The target is a bacterial DUF2058 domain-containing protein.

Target sequence: MGLSLQDQLLKAGVADKKQANKANKEKRAQRKENKGKNNTPEINKTRQEQLAQAKRSAELNRQFNREKEKQEKLAQVKQLIEENHLDLRKYENPYYFKVGNKIKKLYVNDEITKKLGQGELAIVTLNSVYEIVPANVARKIADRDPDALVVLHKPEEES

Starting minibinder sequence: SFNLKKEEKLILELIEKYIERGEDEIVQAVFAELERRGIKIKDEEINIVAFFIEENIEEIRRERQ

Predicted starting complex, target first:
């Protein structure tokens, strides 16, 4: 936001009035010239092609930015899972849950089963790997990638 | 809405139909058939229904020994 003294003088309009008037005259002349030629189908086609290309380029840039944001969010999900997942290697009690049309299971203990049912723990996924994390972490994961949240039960049971 | 008591007989019949498969395959097949029939099971009910299926697989196999 630092304007030089030279920029401030130009902003005061001492030199810009002449240049602004010239630009307005050129703009009017270009519209008048284009109006006289816009009645032919060939000139209208070229202008339409230029507008279509600009629209396509803008759409491609938006698609690129959306993909970049998606990958950044997936990396954050991965980190949240790695930092917060429970170690289930020693447990033998099955816990069943649905993913799409398939029933999956993890092996847990009674405490984890109870906490999953109470909504204190949740099941999340990344790349078809299922992990158990605290519910507050699962909500952060879901904010970034809703498809990563697999199981989060509500504490108030309506059944 | 799903009600385990209401669907209990159907689930037992399906378990018997598929009893020669492995346990995981039976669980999958029962849930798939319930969905095909339009019986929707809430996410919080999946574990209860799956345990019901497993317990009855064990009971049916024990009775057939």
């Amino acid at each position: 936001m630092g304007l030089s003294l030279q920029d401030q003088l130009l902003k005061a309009g001492v030199a810009d009035k002449k240049q602004a008037n010239k630009a307005n005259k050129e703009k009017r002349a270009q519209r008048k010239e284009n109006k006289g030629k816009n009645n032919t189908p060939e000139i209208n086609k070229t202008r339409q092609e230029q507008l279509a290309q600009a629209k396509r380029s803008a759409e491609l840039n938006r698609q690129f930015n959306r993909e970049k944001e998606k990958q950044e969010k997936l990396a954050q999900v991965k980190q949240l899972i790695e930092e917060n997942h429970l170690d289930l290697r020693k447990y033998e009690n099955p816990y069943y849950f649905k993913v799409g049309n398939k029933i999956k299971k993890l092996y847990v203990n009674d405490e984890i089963t109870k906490k999953l049912g109470q909504g204190e723990l949740a099941i999340v996924t990344l790349n078809s790997v299922y992990e158990i994390v605290p519910a507050n972490v699962a909500r952060k994961i879901a904010d970034r990638d809703p498809d990563a949240l697999v199981v989060l039960h509500k504490p108030e049971e309506e059944s | 809405s799903f009600n385990l008591k209401k669907e209990e007989k159907l689930i037992l019949e399906l378990i018997e139909k598929y009893i020669e498969r492995g346990e995981d395959e039976i669980v999958q097949a029962v849930f798939a058939e319930l969905e095909r029939r339009g019986i929707k099971i809430k996410d919080e009910e999946i574990n209860i229904v799956a345990f019901f299926i497993e317990e009855n697989i064990e009971e049916i196999r024990r009775e057939r020994q």

All structures and outcomes here were computed, so "stronger" and "weaker" reflect predictions about the interface, not measured affinities.

## Mutant 1

Phe31Ile and Glu35Tyr changed the binder's second helix, where Phe31 lay against target Ile103 and Glu35 formed a salt bridge with target Lys98. The modelled interaction got weaker. Ile31 still reached Ile103, but the uncharged Tyr35 only grazed Lys98, and binder Ile46 lost its contact with that lysine too. Thinner packing in this area may have contributed, alongside the lost charge pair.

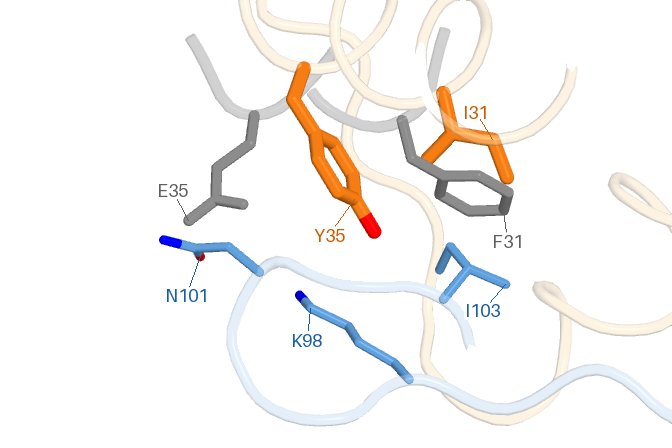
Glu35Tyr and Phe31Ile near target Lys98, Asn101 and Ile103, with old side chains gray, new ones orange and target residues blue. Dashes in these pictures mark polar contacts in a single prediction; the text counts only contacts that most of the models share.

## Mutant 2

This mutant combined Gln28Arg in helix 2 with Glu44Asn, Ile46Phe and Phe51Tyr in helix 3. Gln28 had touched target Ile103 and hydrogen-bonded to its backbone, while Ile46 nestled among target Tyr96, Phe97, Lys98 and Ile103. Glu44 brushed target His153, and Phe51 rested on target Pro94.

The modelled interaction became much weaker, and the binder could not be placed reliably. A ring at 46 may have crowded an enclosed site, or Arg28 may have been repelled by nearby target lysines.

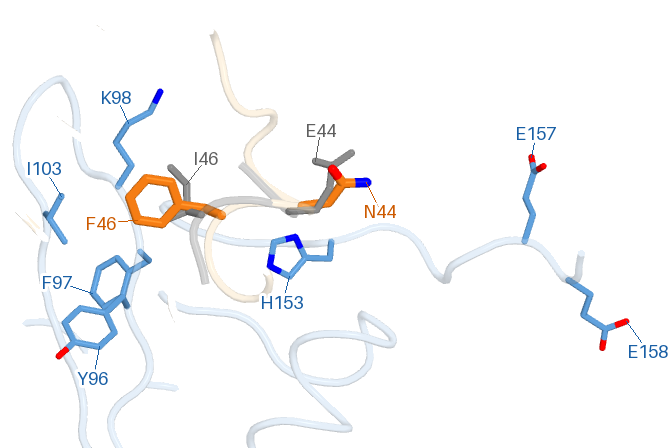
Ile46Phe and Glu44Asn, with target Tyr96, Phe97, Lys98, Ile103 and His153.

## Mutant 3

The swaps were Gln28Arg, Phe31Met, Glu35Asp and Glu54Phe. Gln28 and Phe31 had met target Ile103, Glu35 had paired with target Lys98, and Glu54 in helix 3 had leaned on and hydrogen-bonded to target Tyr96. The result was a weaker modelled interaction with an uncertain binding position. Phenylalanine cannot replace the side-chain hydrogen bond of Glu54, which is one possible cause among several.

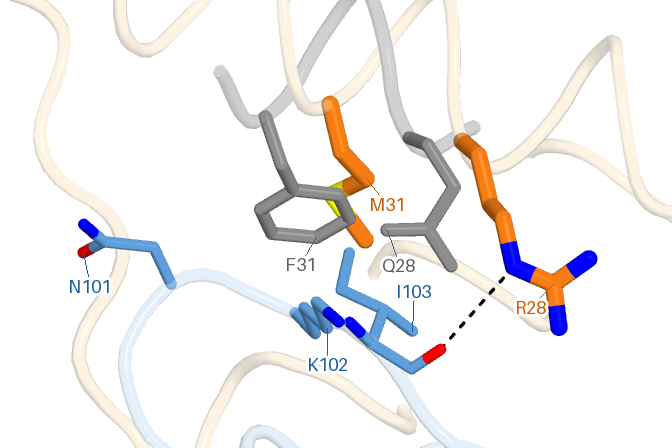
Gln28Arg and Phe31Met beside target Asn101, Lys102 and Ile103.

## Mutant 4

Glu44Ser and Asn47Leu both fell in helix 3. Glu44 had only skimmed target His153, whereas Asn47 sat against target Tyr95 and hydrogen-bonded to the backbone of target Tyr96. The modelled interaction weakened. Ser44 had no lasting contact, and Leu47 touched both tyrosines without the hydrogen bond. Nonpolar contact was probably a poor substitute for an amide that could pair with the target strand's backbone.

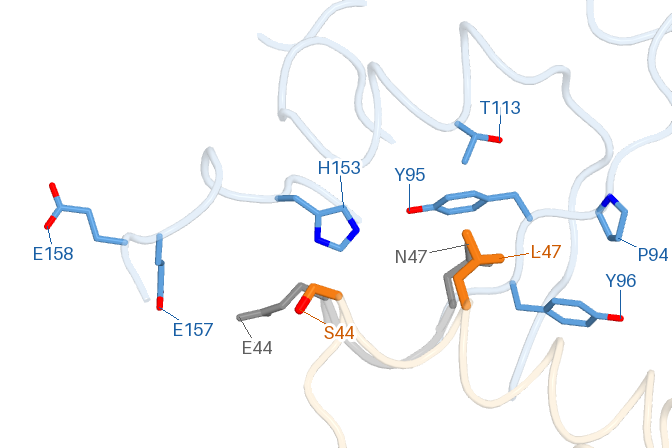
Asn47Leu and Glu44Ser, with target Tyr95, Tyr96 and His153.

## Mutant 5

Glu44Met and Asn47Lys replaced the same residues, one lightly touching target His153 and the other engaging target Tyr95 and the Tyr96 backbone. This time the modelled interaction was far weaker, with no dependable placement. Lysine is longer than asparagine and lacks its amide, and together the swaps made the binder more positive opposite a lysine-rich surface. Either could have hurt.

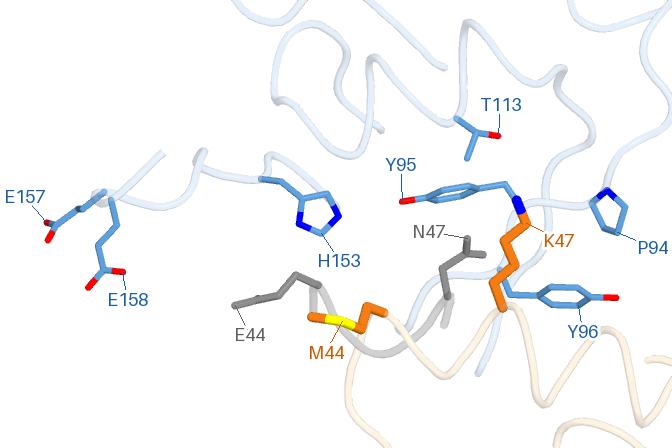
Asn47Lys and Glu44Met, with target Tyr95, Tyr96 and His153.

## Mutant 6

Asp24Thr in helix 2 came with Glu44Asp, Asn47Phe and Glu54Asp. Asp24 had formed a salt bridge with target Lys105, Glu44 had grazed target His153, and Asn47 and Glu54 had each hydrogen-bonded to target Tyr96. A large weakening of the modelled interaction followed, leaving the complex poorly defined. Removing a charge, removing an amide and shortening an acid probably disrupted too many polar contacts at once.

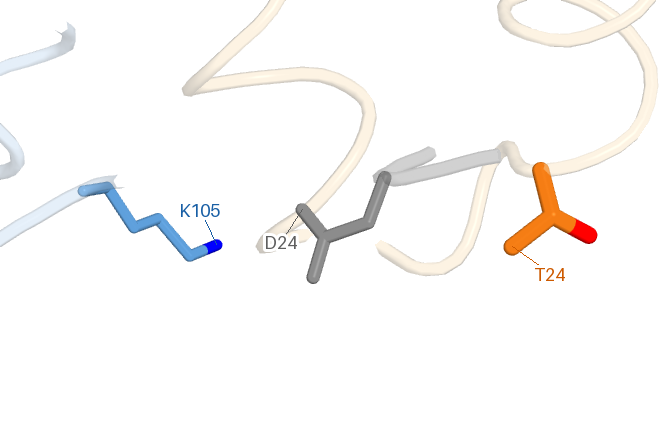
Asp24Thr near target Lys105, with the mutant overlaid on the earlier design's pose.

## Mutant 7

Lys42Pro altered the loop before helix 3, and Asp43Asn the start of that helix. Lys42 had no regular target partner, and Asp43 just reached target His153. The modelled interaction got stronger, and this mutant became the best design so far.

The contacts did not explain the gain, since Pro42 stayed clear of the target and Asn43 still only brushed His153. Proline may have stiffened the loop, or the neutral Asn43 may have better suited the target's acidic tail.

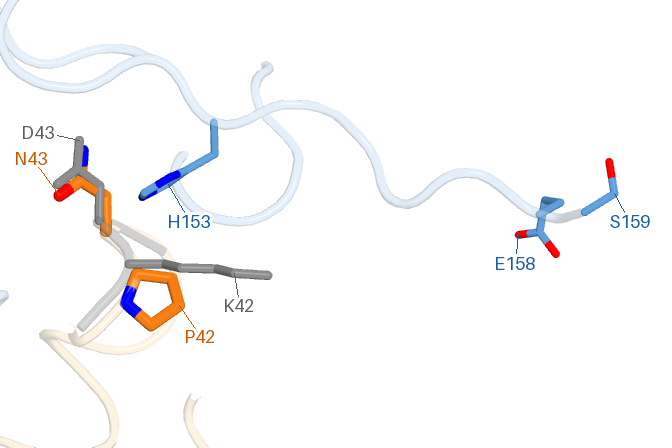
Asp43Asn and Lys42Pro, with target His153, Glu158 and Ser159.

## Mutant 8

On the design carrying Pro42 and Asn43, Asn47Tyr and Phe51Gln were tried. Asn47 had engaged target Tyr95 and the Tyr96 backbone, and Phe51 now lay across target Pro94 and Tyr96. The modelled interaction weakened sharply. Tyr47 touched target Tyr95 and Thr113 but made no backbone hydrogen bond, and Gln51 held no contact. Losing both that bond and the nonpolar cover over Pro94 and Tyr96 was the likely cost.

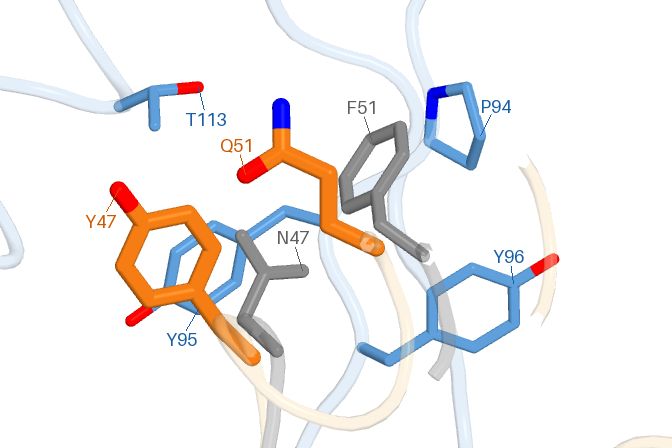
Asn47Tyr and Phe51Gln near target Pro94, Tyr95, Tyr96 and Thr113.

## Mutant 9

Glu33Asp in helix 2 joined Glu44Tyr, Ile48Ala and Ala50Gly in helix 3. Glu33 and Ile48 had no persistent target contacts, Glu44 skimmed target His153, and Ala50 sat against target Tyr96. The modelled interaction strengthened, and all four swaps entered the best design so far.

Tyr44 lay against target Glu157, while Asp33 and Ala48 stayed out of contact. Gly50 hardly reached Tyr96, and binder Phe51 came off target Pro94. Replacing an acid with a ring near the target's acidic tail may have helped, but no swap was tested alone.

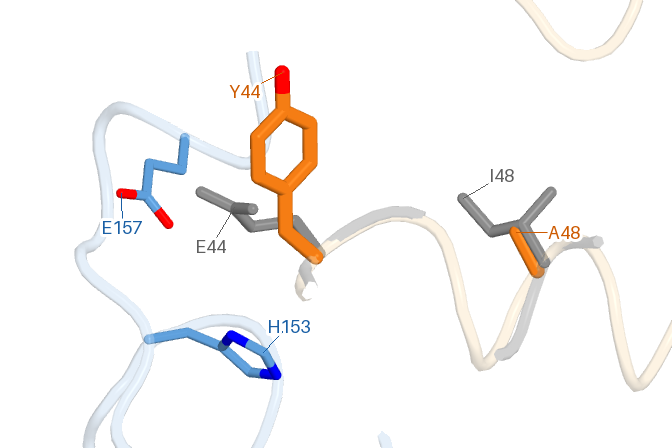
Glu44Tyr and Ile48Ala, with target His153 and Glu157.

## Mutant 10

Asn47Asp was paired with Gly50Ala. Asn47 had contacted target Tyr95 and the Tyr96 backbone, which left Gly50 only faintly touching Tyr96. The modelled interaction came out weaker. Asp47 kept the same contacts, hydrogen bond included, and Ala50 regained packing on Tyr96, but binder Asp24 lost its salt bridge with target Lys105. The local contacts did not account for the decline; a partly buried charge or a small shift of the binder might have.

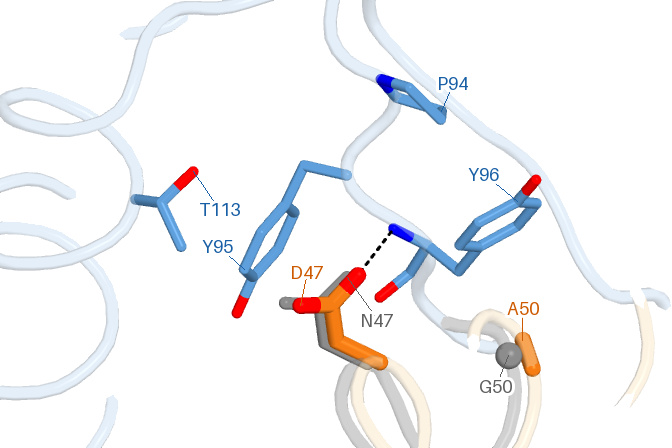
Asn47Asp and Gly50Ala near target Pro94, Tyr95, Tyr96 and Thr113.

## Mutant 11

Phe31Tyr, Glu35Ala, Ile46Met and Glu54Asp spanned both contacting helices. Phe31 had covered target Ile103, Glu35 had paired with target Lys98, Ile46 had sat among target Tyr96, Phe97, Lys98 and Ile103, and Glu54 had hydrogen-bonded to Tyr96. The modelled interaction was much weaker, and no trustworthy arrangement emerged. Flexible methionine may have fitted less snugly than branched isoleucine, and Asp54 may have been too short to reach Tyr96.

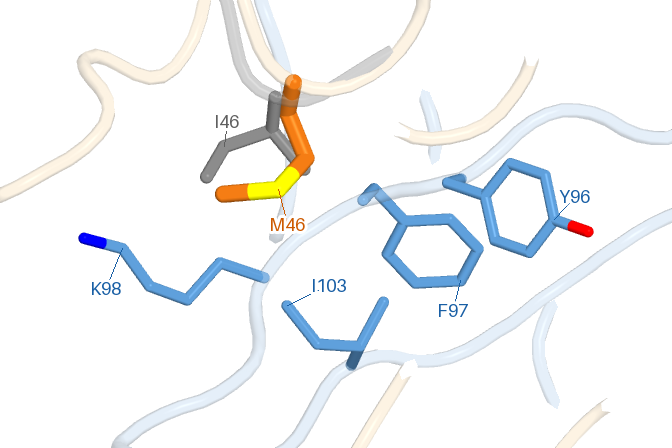
Ile46Met beside target Tyr96, Phe97, Lys98 and Ile103.

## Mutant 12

This mutant carried Gln28Leu, Phe31Leu, Asn43Asp and Asn47Asp. Gln28 and Asn47 had hydrogen-bonded to the backbone at target Ile103 and Tyr96, respectively. Phe31 had touched Ile103, and Asn43 had grazed target His153. The modelled interaction became far weaker.

The binder docked differently. Leu28 met target Tyr96 and Phe97, Leu31 met Tyr96 and Ile103, and Asp43 touched nothing consistently. Asp47 now formed a salt bridge with target Lys102 and a hydrogen bond to the Ile103 backbone. The two lost amides may have helped hold the original alignment.

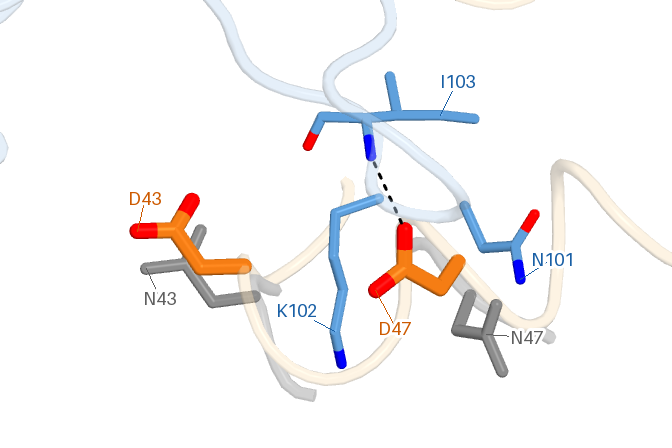
Asn47Asp and Asn43Asp with target Asn101, Lys102 and Ile103, the old binder overlaid on the new pose.

## Mutant 13

Gln28Tyr, Asn47Leu, Gly50Ile and Glu54Tyr were made together. Gln28 had hydrogen-bonded to target Ile103, and Asn47 and Glu54 to target Tyr96, which Gly50 scarcely touched. The modelled interaction weakened greatly, and the binder's position became unclear. Bulkier, less polar side chains probably disrupted the hydrogen bonds, and Ile50 may have crowded Tyr96.

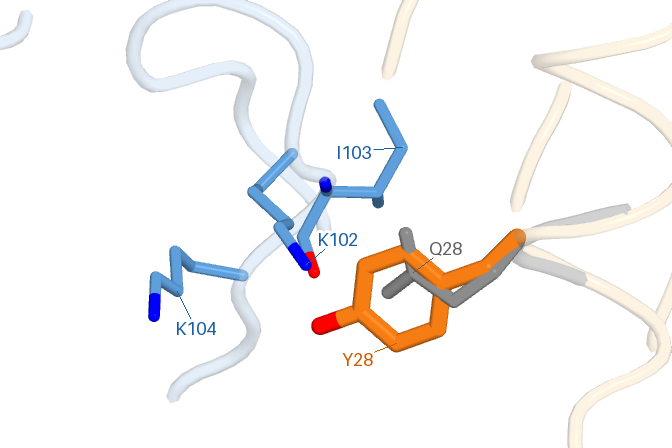
Gln28Tyr near target Lys102, Ile103 and Lys104, with the mutant overlaid on the earlier design's pose.

## Mutant 14

Pro42Lys, Tyr44Glu, Ala48Ile and Gly50Ala each restored a starting residue. Pro42 and Ala48 had no stable target contacts, Tyr44 lay on target Glu157, and Gly50 brushed target Tyr96. The modelled interaction got much weaker.

Lys42 and Ile48 stayed off the target, Glu44 merely skimmed target His153, and Ala50 pressed on Tyr96 again. The restored residues were collectively less favorable, and the retained Asp33 and Asn43 were not enough to preserve the earlier gains. Losing the Tyr44 contact was a plausible contributor.

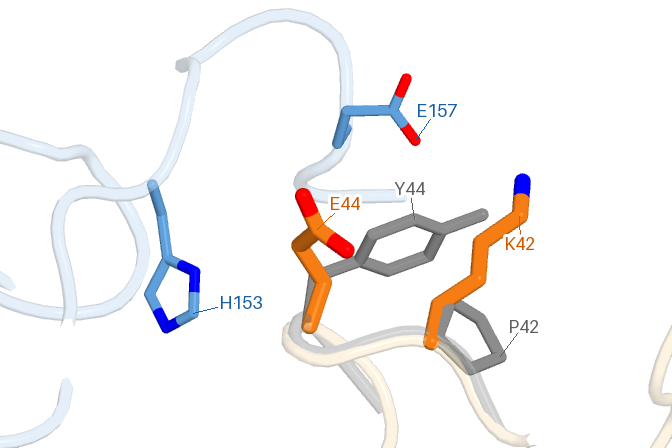
Tyr44Glu and Pro42Lys, with target His153 and Glu157.

## Mutant 15

Asp24Trp and Tyr44Asn replaced the binder's partners for target Lys105 and Glu157, respectively. The outcome was a far weaker modelled interaction, without a reliable placement. Tryptophan cannot form a salt bridge, and asparagine offers less surface than tyrosine, so the binder may have lost its hold at both sites.

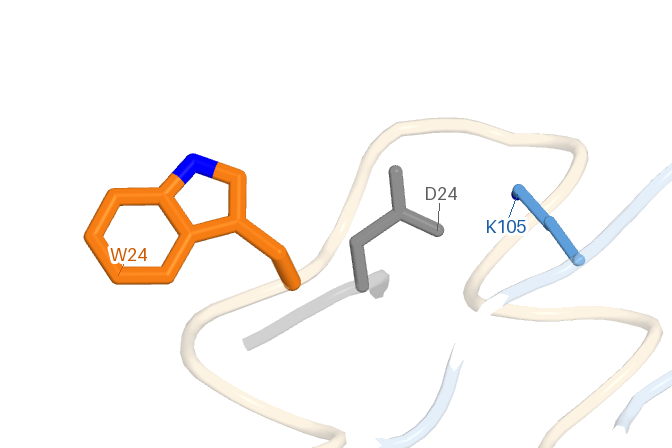
Asp24Trp near target Lys105, with the mutant overlaid on the earlier design's pose.

## Mutant 16

Phe51Leu and Glu58His both lay in helix 3. By now Phe51 only grazed target Tyr96, and Glu58 had no steady partner on the target. The modelled interaction grew stronger, and both swaps were carried into the best design so far.

Leu51 settled against target Pro94 and Tyr96, while His58 remained out of contact. The smaller, branched side chain probably fitted this patch better than the ring, although an indirect effect of His58 could not be excluded.

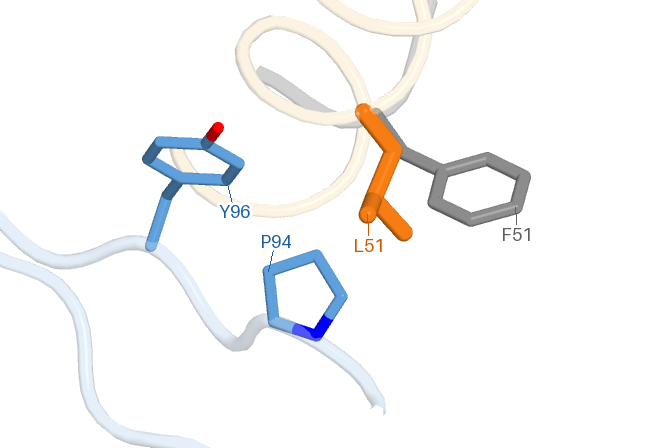
Phe51Leu beside target Pro94 and Tyr96.

## Mutant 17

Phe2Gly, in the binder's N-terminal loop, accompanied Asn47Phe. Phe2 had no lasting target contact, whereas Asn47 still engaged target Tyr95 and the Tyr96 backbone. The modelled interaction fell to a much weaker level, with no convincing docked position. Phe47 was the likelier cause, being bulky and unable to make the side-chain hydrogen bond, though Gly2 could have affected the binder's fold.

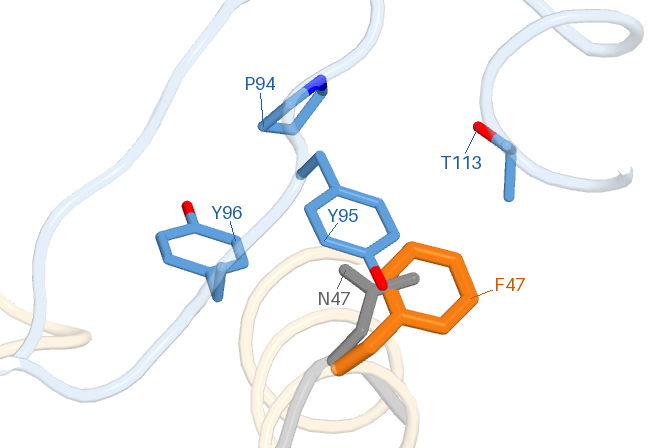
Asn47Phe near target Pro94, Tyr95, Tyr96 and Thr113.

## Mutant 18

Ala32Asp and Glu35Asp changed helix 2, where Ala32 had no regular target contact and Glu35 paired with target Lys98. The modelled interaction was essentially unchanged, and neither swap was kept.

Asp32 brushed target Asn101, and the shorter Asp35 lost the salt bridge. Binder Gln28 gained contact with target Lys102 and a hydrogen bond to the Asn101 backbone, while binder Val27 left target Ile103. Either the gains offset the losses or the Lys98 salt bridge mattered little.

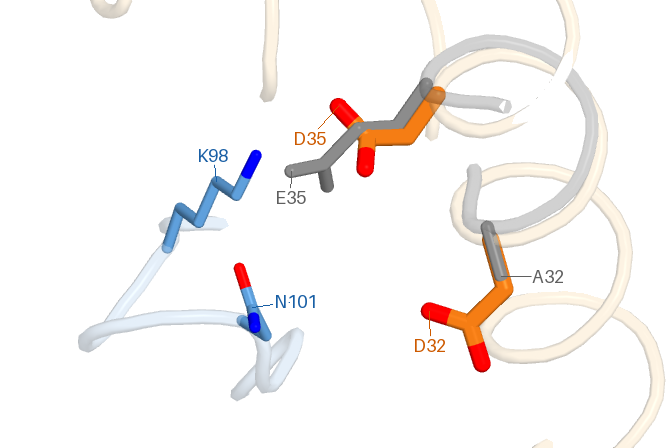
Glu35Asp and Ala32Asp near target Lys98 and Asn101.

## The final design

Mutant 16 was the best overall, with a confidently predicted interface and a far stronger modelled interaction than the starting design. It carried Glu33Asp, Lys42Pro, Asp43Asn, Glu44Tyr, Ile48Ala, Ala50Gly, Phe51Leu and Glu58His.

Final sequence: SFNLKKEEKLILELIEKYIERGEDEIVQAVFADLERRGIKIPNYEINAVGLFIEENIHEIRRERQ

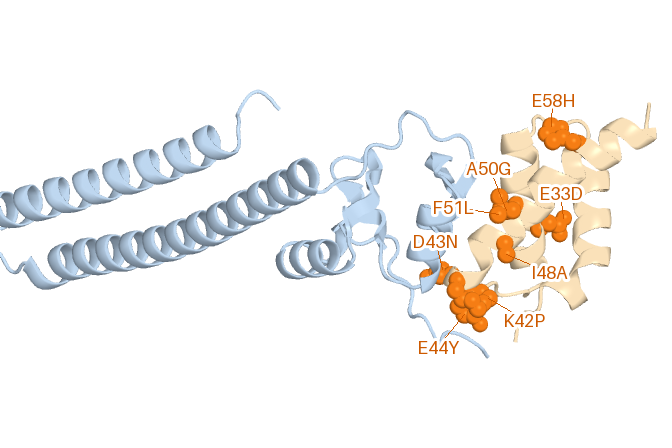
The final complex, with the target pale blue, the binder pale orange and side chains that differ from the start as orange spheres.

## What the predictions favor

The predictions favored two binder helices lying against the target strands around Tyr96 and Ile103. Nonpolar side chains formed the center: binder Val27 on target Tyr96 and Ile103, Phe31 on Ile103, Ile46 on Tyr96, Phe97 and Lys98, and Leu51 on Pro94 and Tyr96. Neutral amides suited the target backbone, with binder Gln28 bonding to Ile103 and Asn47 to Tyr96. Every mutant that replaced either amide had a weaker modelled interaction, though each carried other swaps too.

Around that center, the models favored binder acids: Asp24 for target Lys105, Glu54 for target Tyr96 and, less clearly, Glu35 for target Lys98. Binder Tyr44 against target Glu157, Pro42 in the loop and small residues at 48 and 50 also belonged to the preferred combination, without individual proof of benefit.

The predictions argued against bulky or charged replacements for binder Gln28 and Asn47, a ring or methionine at 46, a polar residue at 51, and loss of the acid at 24. Added contacts alone did not ensure a stronger modelled interaction, especially when a hydrogen bond to the target backbone was given up.